Scientist: The target is a DNA-binding MarR family transcriptional regulator from Mycobacteriales.

Target sequence: MAEEDLVDLFDHLVRVEILLWNAVERRLRDDHAMPLPWFEMMRVADRPGGARVRDIAEALTITEGGASKIVDRVQAAGHAERRRDPTDGRSSRITLTPSGVRGLRAATESVRAELAERIGAVLGADSVDRLDATLRLLRAANLSAAPTAEPTKE

Starting minibinder: MKEFVEKLQELKEKFENSEDKEEVHKEIMELGEKAKEFLDENSDYDLEDLLEFEFIFQEFLEYLLKNYPQYAVEAHRMFMAILY

Here is the predicted structure of the unmutated complex.
Amino acid sequence: MAEEDLVDLFDHLVRVEILLWNAVERRLRDDHAMPLPWFEMMRVADRPGGARVRDIAEALTITEGGASKIVDRVQAAGHAERRRDPTDGRSSRITLTPSGVRGLRAATESVRAELAERIGAVLGADSVDRLDATLRLLRAANLSAAPTAEPTKE
Amino acid sequence: MKEFVEKLQELKEKFENSEDKEEVHKEIMELGEKAKEFLDENSDYDLEDLLEFEFIFQEFLEYLLKNYPQYAVEAHRMFMAILY
């Protein structure tokens, strides 16, 4: 019985993720012709000195090959560029162009509005704060126990 | 990539009009797998064709979420595989 309640909870989490993910994806495409992975990648790259492909891959929880393909597409759209690392000619950093900075800012406003409707208006501020704290706890506990977890116990 | 756009549009319309939704959904998932394989192996396609393919797929997924949720999980996961 208790284990079945957690199974129901898990099912809810899966369905909520799908619904919210698709709402944000649709909003970004409708308002900005922007796939959600571009938005995610651009947010990572929006920092002093830009981001390495490895940083993007880690943040998005995808392979470096996948991250590199997203970078190529965002660059092809004119929103990002690869810059050579001045201390290591074999590595590069991904930075946003001026168009990319403006596009990210506008897209962020759209995403905030969508999430305010889908989450904020439904839950209220105290419930959002408690949910965020709970999700952070679960994420930290489960990320550190990655599939290649400790092999031994004594 | 343009051929994938044209086929996806065709199959989306077929799904909307078909009495055998499961068979057409299977065809769409198979097309998605082929599109992903193409994107994994190639980088010289027109970005605008890719964006159009993704837009049509997103519209189809929205349609499934509203009208045929039993197909939505598989379609969502295919779309994520294409996007990332």

All structures and binding outcomes here are computed predictions, not measurements.

The first step mutates the binder with L50N, E62D and V73A. L50 rests against target R73, E62 forms a salt bridge with target R26, and V73 grazes target R15 and I18. What happens?

Colleague: The variant is predicted to bind more weakly. D62 keeps the salt bridge, but N50 only brushes R73, and binder Y45 loses its hydrogen bond to that arginine. Replacing leucine with a polar residue may loosen this patch, though the mutations aren't separated.

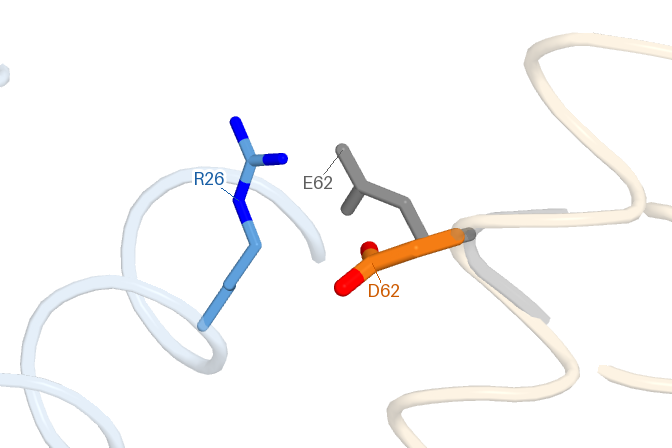
E62D beside target R26, with the old side chain gray, the new one orange and the target's residues blue. The close-ups each come from a single predicted structure, whose polar contacts are dashed; a bond that most other predictions lack is treated as absent in the text.

Scientist: What about F55K, Q58N and E62D? F55 skims target R29 and D30, while Q58 and E62 both meet target R26.

Colleague: It ranks about level with the working design, still the starting sequence. N58 and D62 stay with R26 and both hydrogen-bond to target N22, while K55 remains peripheral. Shorter polar side chains seem acceptable here, which makes E62D a less likely cause of the earlier drop.

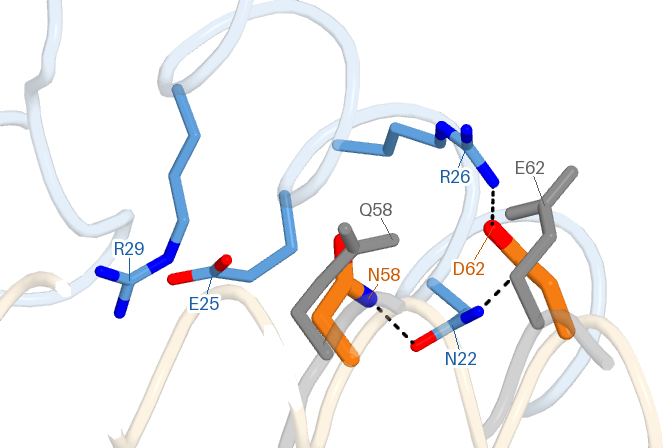
Q58N and E62D with target N22, E25, R26 and R29.

Scientist: Next come L65R and H76Y. L65 lies against target I18 and N22. H76 contacts target I18 and W21 and hydrogen-bonds to N22.

Colleague: Predicted binding is weaker. Y76 keeps I18 and W21 but hydrogen-bonds to target E17 instead of N22. R65 makes only glancing contacts, and binder L61 leaves N22. Either the larger ring or the new charge could disturb the fit along this target helix.

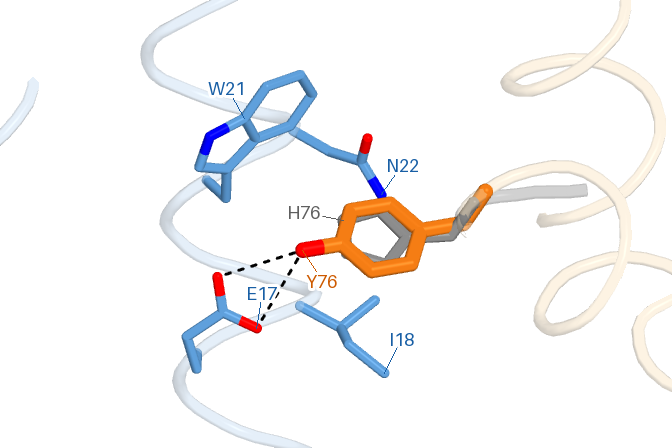
H76Y among target E17, I18, W21 and N22.

Scientist: And L61I, E62A and I82R? L61 touches target N22, E62 pairs with target R26, and I82 just reaches target R73.

Colleague: That ranks far lower, and the prediction gives no reliable binding arrangement. Alanine cannot form the R26 salt bridge, and R82 could bring positive charge near R73. Both are plausible costs, but there are no trustworthy contacts to confirm them.

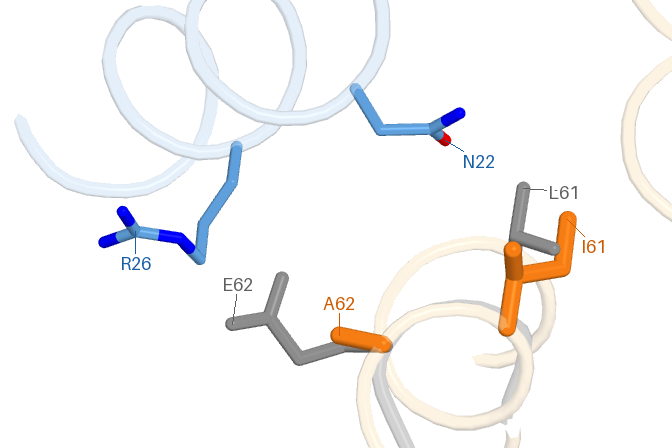
E62A and L61I near target N22 and R26, with the variant laid onto the earlier design's pose.

Scientist: Suppose we make E54W, Q58Y and F79Y. E54 has a salt bridge to target R29, Q58 leans on target R26, and F79 sits against target W21 and E25.

Colleague: The design is predicted to bind much more weakly, despite new contacts. W54 reaches target P35, W38 and R73, Y58 spreads from N22 to R29, and Y79 hydrogen-bonds to E25 and R29. The R29 salt bridge goes, as does the one between binder D40 and target K69. The added bulk may shift the whole binder.

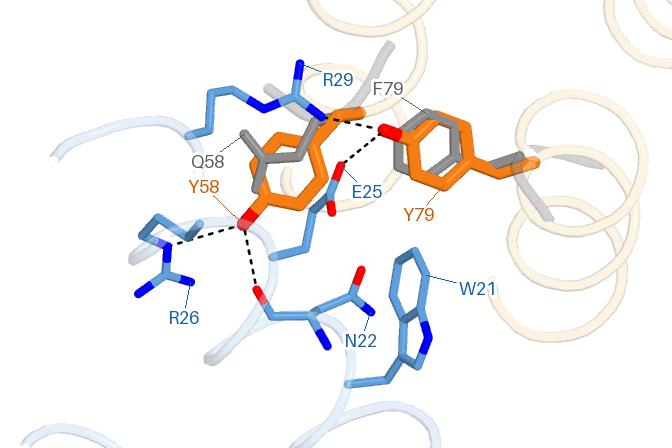
Q58Y and F79Y with target W21, N22, E25, R26 and R29.

Scientist: How do L47F, L50N and F79T fare? L47 meets target W38 and R73, L50 also meets R73, and F79 covers target W21 and E25.

Colleague: They rank lower. F47 moves to target A76 and A77, N50 has no lasting contact, and T79 keeps only W21. Binder E54 switches its salt bridge from R29 to R73, and Y45 again loses its hydrogen bond. Both L50N variants show that Y45 loss, suggesting the leucine helps organize the patch around R73.

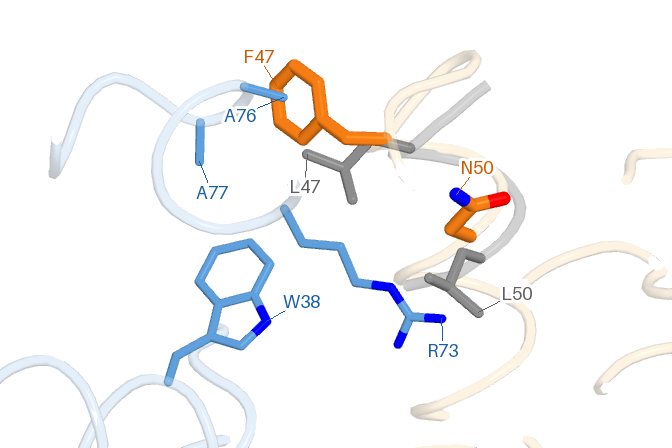
L47F and L50N near target W38, R73, A76 and A77.

Scientist: What does E54F do alone, given the glutamate's salt bridge with target R29?

Colleague: Predicted binding is essentially unchanged. F54 settles against target P35, while R29 finds new partners in binder Q58 and E62. Those neighbours apparently compensate, so losing the E54 bridge is unlikely to explain the large drop with E54W by itself.

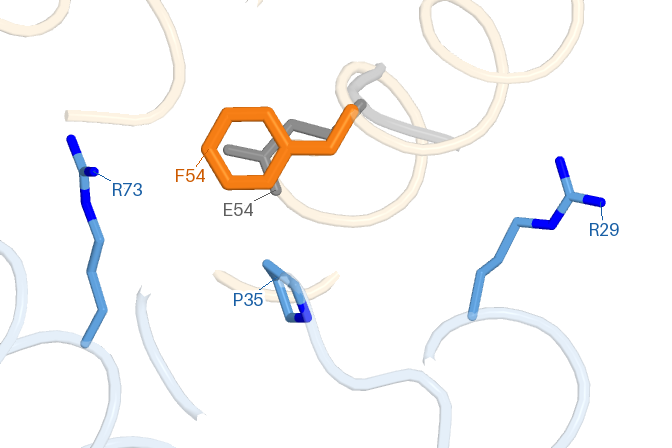
E54F with target R29, P35 and R73.

Scientist: And L65R alone, replacing the leucine beside target I18 and N22?

Colleague: The ranking hardly moves, so we keep the starting sequence. R65 retains N22 but gives up I18, and binder Q58 gains a hydrogen bond to target E25. Since arginine is tolerated here, the earlier paired loss points toward H76Y, alone or in combination.

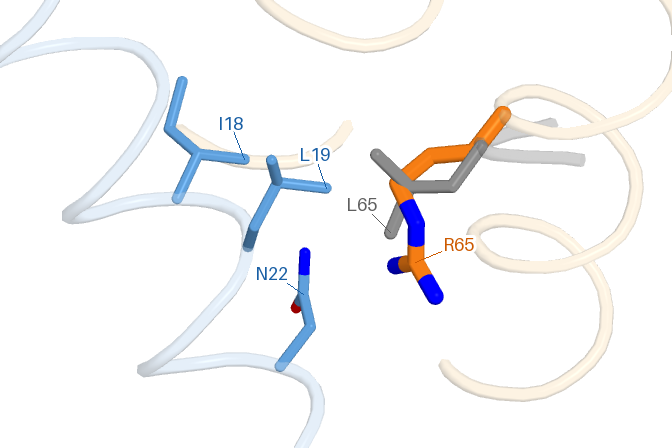
L65R beside target I18, L19 and N22.

Scientist: Now take Q58Y, M80K and Y84K. Q58 contacts target R26 and M80 contacts target W21. Y84 nestles against target P37, E40 and I62, hydrogen-bonding to E40.

Colleague: This ranks far lower, with no dependable placement on the target. Lysine cannot reproduce the tyrosine's broad ring surface, which may matter in that partly nonpolar site. But Q58Y also appeared in another large drop, so the cause stays open.

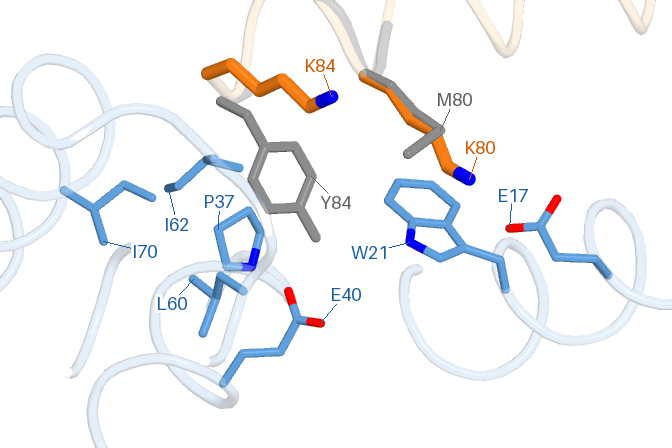
Y84K and M80K near target W21, P37, E40 and I62, with the variant laid onto the earlier design's pose.

Scientist: What about L83Q? The leucine lies against target W21 and P37.

Colleague: It is predicted to bind more tightly, and becomes the working design. Q83 keeps P37 and loses W21, so added contact doesn't explain the gain. Target E25 and R29 are nearby, and an amide may suit that polar border better than leucine.

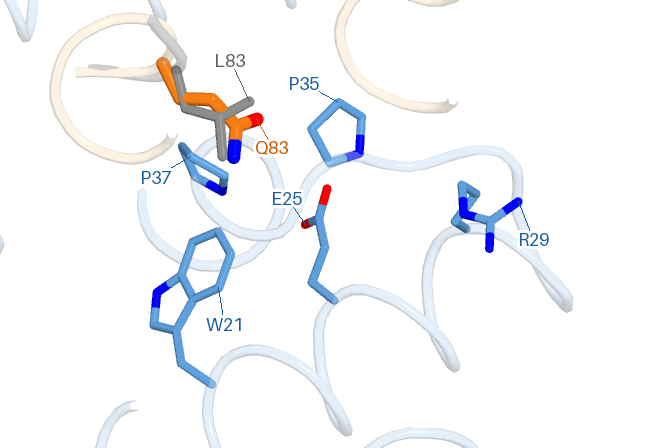
L83Q with target W21, E25, R29, P35 and P37.

Scientist: On that background, try D40L and Y45M. D40 forms a salt bridge with target K69, and Y45 hydrogen-bonds to target R73.

Colleague: The ranking falls sharply. L40 makes no persistent contact, and M45 only grazes R73. Neither can replace the oxygen-bearing group it removes, so this positively charged patch probably needs polar partners, though the two losses can't be weighed separately.

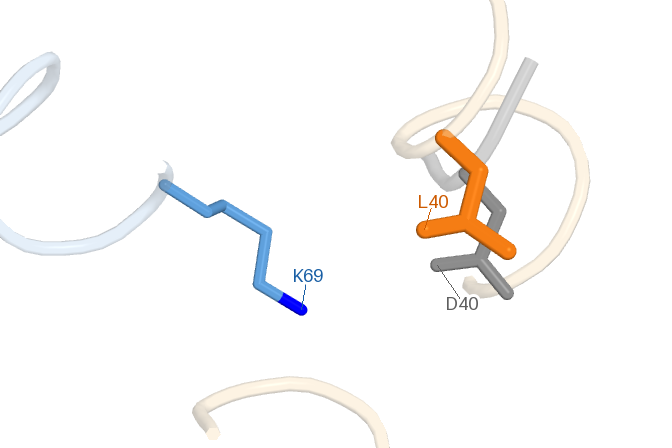
D40L beside target K69.

Scientist: Then H76F and I82Q? In the working design, H76 touches target I18 and W21 and hydrogen-bonds to target E17. I82 is at the fringe of target R73.

Colleague: The variant ranks far lower, and its position on the target is uncertain. As with tyrosine, a larger ring at 76 may fit poorly, and phenylalanine also lacks histidine's hydrogen-bonding nitrogens. However, this is another steep fall involving I82, which might support the binder's own fold.

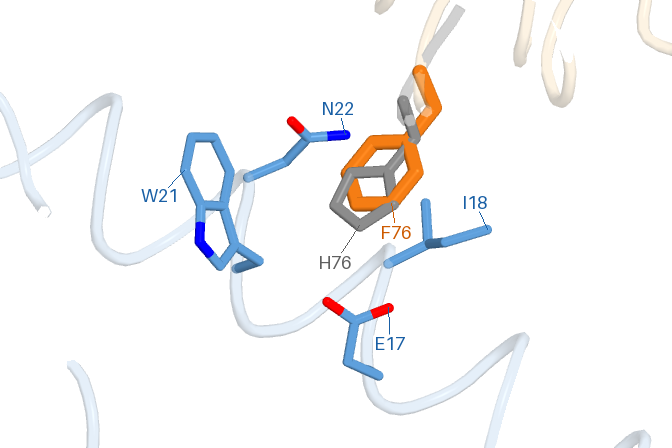
H76F among target E17, I18, W21 and N22.

Scientist: Consider L47E, L61M and V73M. L47 now contacts target W38, R73, A76 and A77. Binder L61 brushes target N22, and binder V73 rests on target I18.

Colleague: Binding is predicted to be weaker. The methionines keep their predecessors' contacts. E47 gains a salt bridge to R73 but abandons the tryptophan and alanines, and binder Y45 loses its hydrogen bond. The new charge pair probably doesn't repay the lost nonpolar contact.

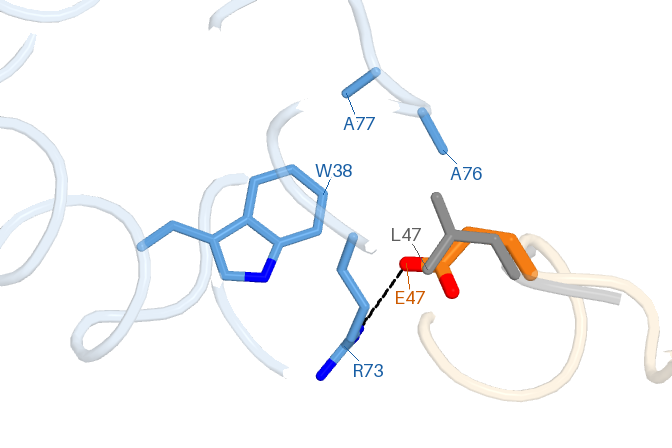
L47E with target W38, R73, A76 and A77.

Scientist: What of D46S, at a binder loop residue with no regular contact with the target?

Colleague: It ranks lower. S46 doesn't engage the target either, so contacts offer no explanation. The aspartate might steady the loop between Y45 and L47, or complement the target's nearby positive charge from a distance.

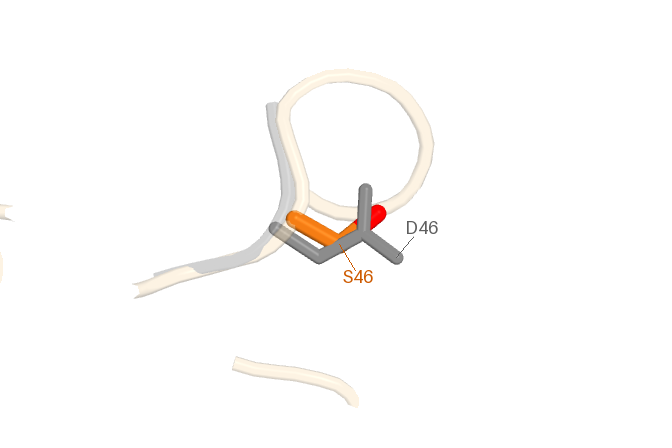
D46S, with no target residue close enough to be drawn.

Scientist: How about M80L, I82A and Y84H? M80 touches target W21 and I82 skims target R73. Y84 now lies among target W21, P37, I62 and I70, with its hydrogen bond to E40.

Colleague: They rank far lower, and no credible complex emerges. Histidine may be too short to fill the tyrosine's site and reach E40. Then again, every variant that replaces I82 has lost its reliable placement, so that mutation is also suspect.

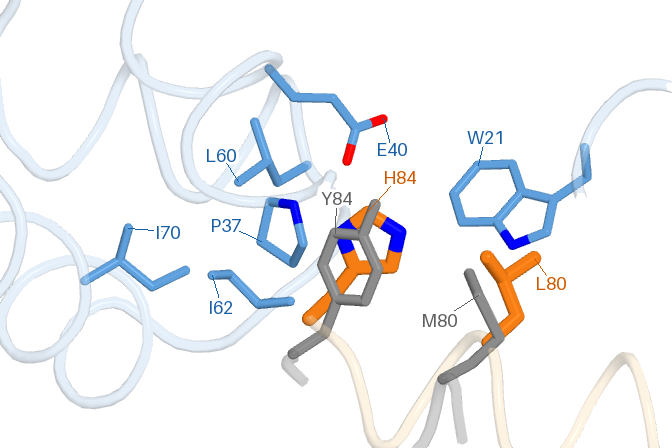
Y84H and M80L with target W21, P37, E40, L60, I62 and I70.

Scientist: And M80L with F55K? M80 rests on target W21, while F55 lightly touches target R29.

Colleague: This pair is predicted to bind more tightly, and both join L83Q in the working design. The contacts stay much the same and don't explain the gain. Leucine may fit W21 more snugly, or lysine may suit an exposed position. Either way, M80L looks an unlikely cause of the preceding drop.

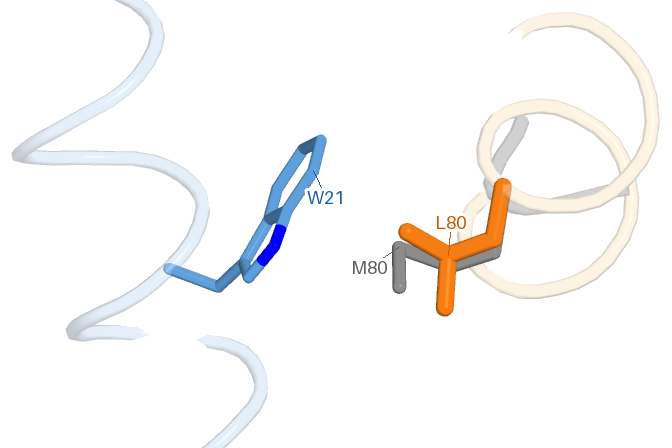
M80L against target W21.

Scientist: From there, what do A72F, F79M and L80R do? A72 has no stable target contact, F79 meets target W21 and E25, and L80 meets W21.

Colleague: They rank higher and are carried forward. F72 reaches target I18 and N22. R80 stays against W21 and adds a salt bridge to target E17, while M79 only brushes E25 and R29. Binder H76 loses its hydrogen bond to E17. The new ring contact and charge pair plausibly outweigh the losses, though no mutation is isolated.

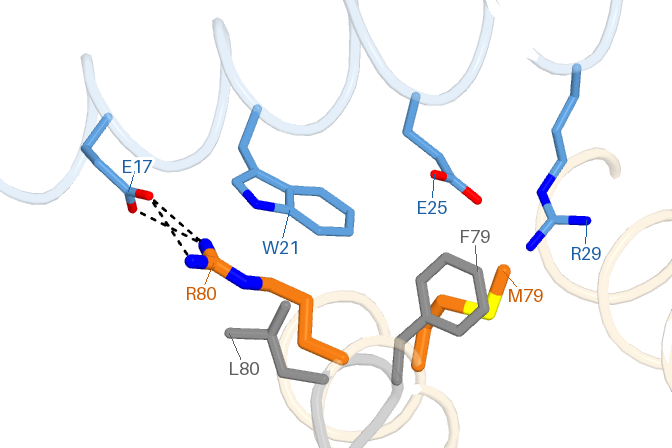
F79M and L80R with target E17, W21, E25 and R29.

Scientist: Which design is best overall?

Colleague: That one, carrying F55K, A72F, F79M, M80R and L83Q relative to the start. It ranks far higher than the starting design, and its predicted interface is confident.

Final sequence: MKEFVEKLQELKEKFENSEDKEEVHKEIMELGEKAKEFLDENSDYDLEDLLEFEKIFQEFLEYLLKNYPQYFVEAHRMMRAIQY

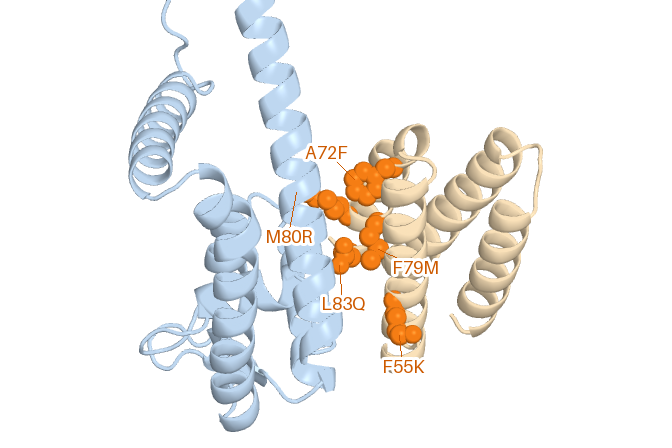
The whole final complex, with the target pale blue, the binder pale orange and side chains that differ from the start as orange spheres.

Scientist: So what does this target want from a binder?

Colleague: The predictions favor polar partners for its basic residues: binder D40 for target K69, Y45 for R73, and an acid at 62 for R26. Binder E54 pairs with R29 but is replaceable. Leucines at binder 47, 50 and 51 cover the patch formed by target P35, W38 and R73.

Along the target helix bearing E17, I18, W21 and N22, they favor an aromatic ring at binder 72, histidine at 76, and a side chain at 80 that lies against W21, with arginine also reaching E17. Glutamine suits binder 83, finally hydrogen-bonding to target E25. Tyrosine at 84 fills the site by target P37 and I62 while bonding to E40.

They disfavor losing binder D46 and, on evidence from combined mutations, larger rings at 58 or 76, polar replacements at 47 or 50, stripping the polar groups from 40 and 45, and replacing I82 or Y84.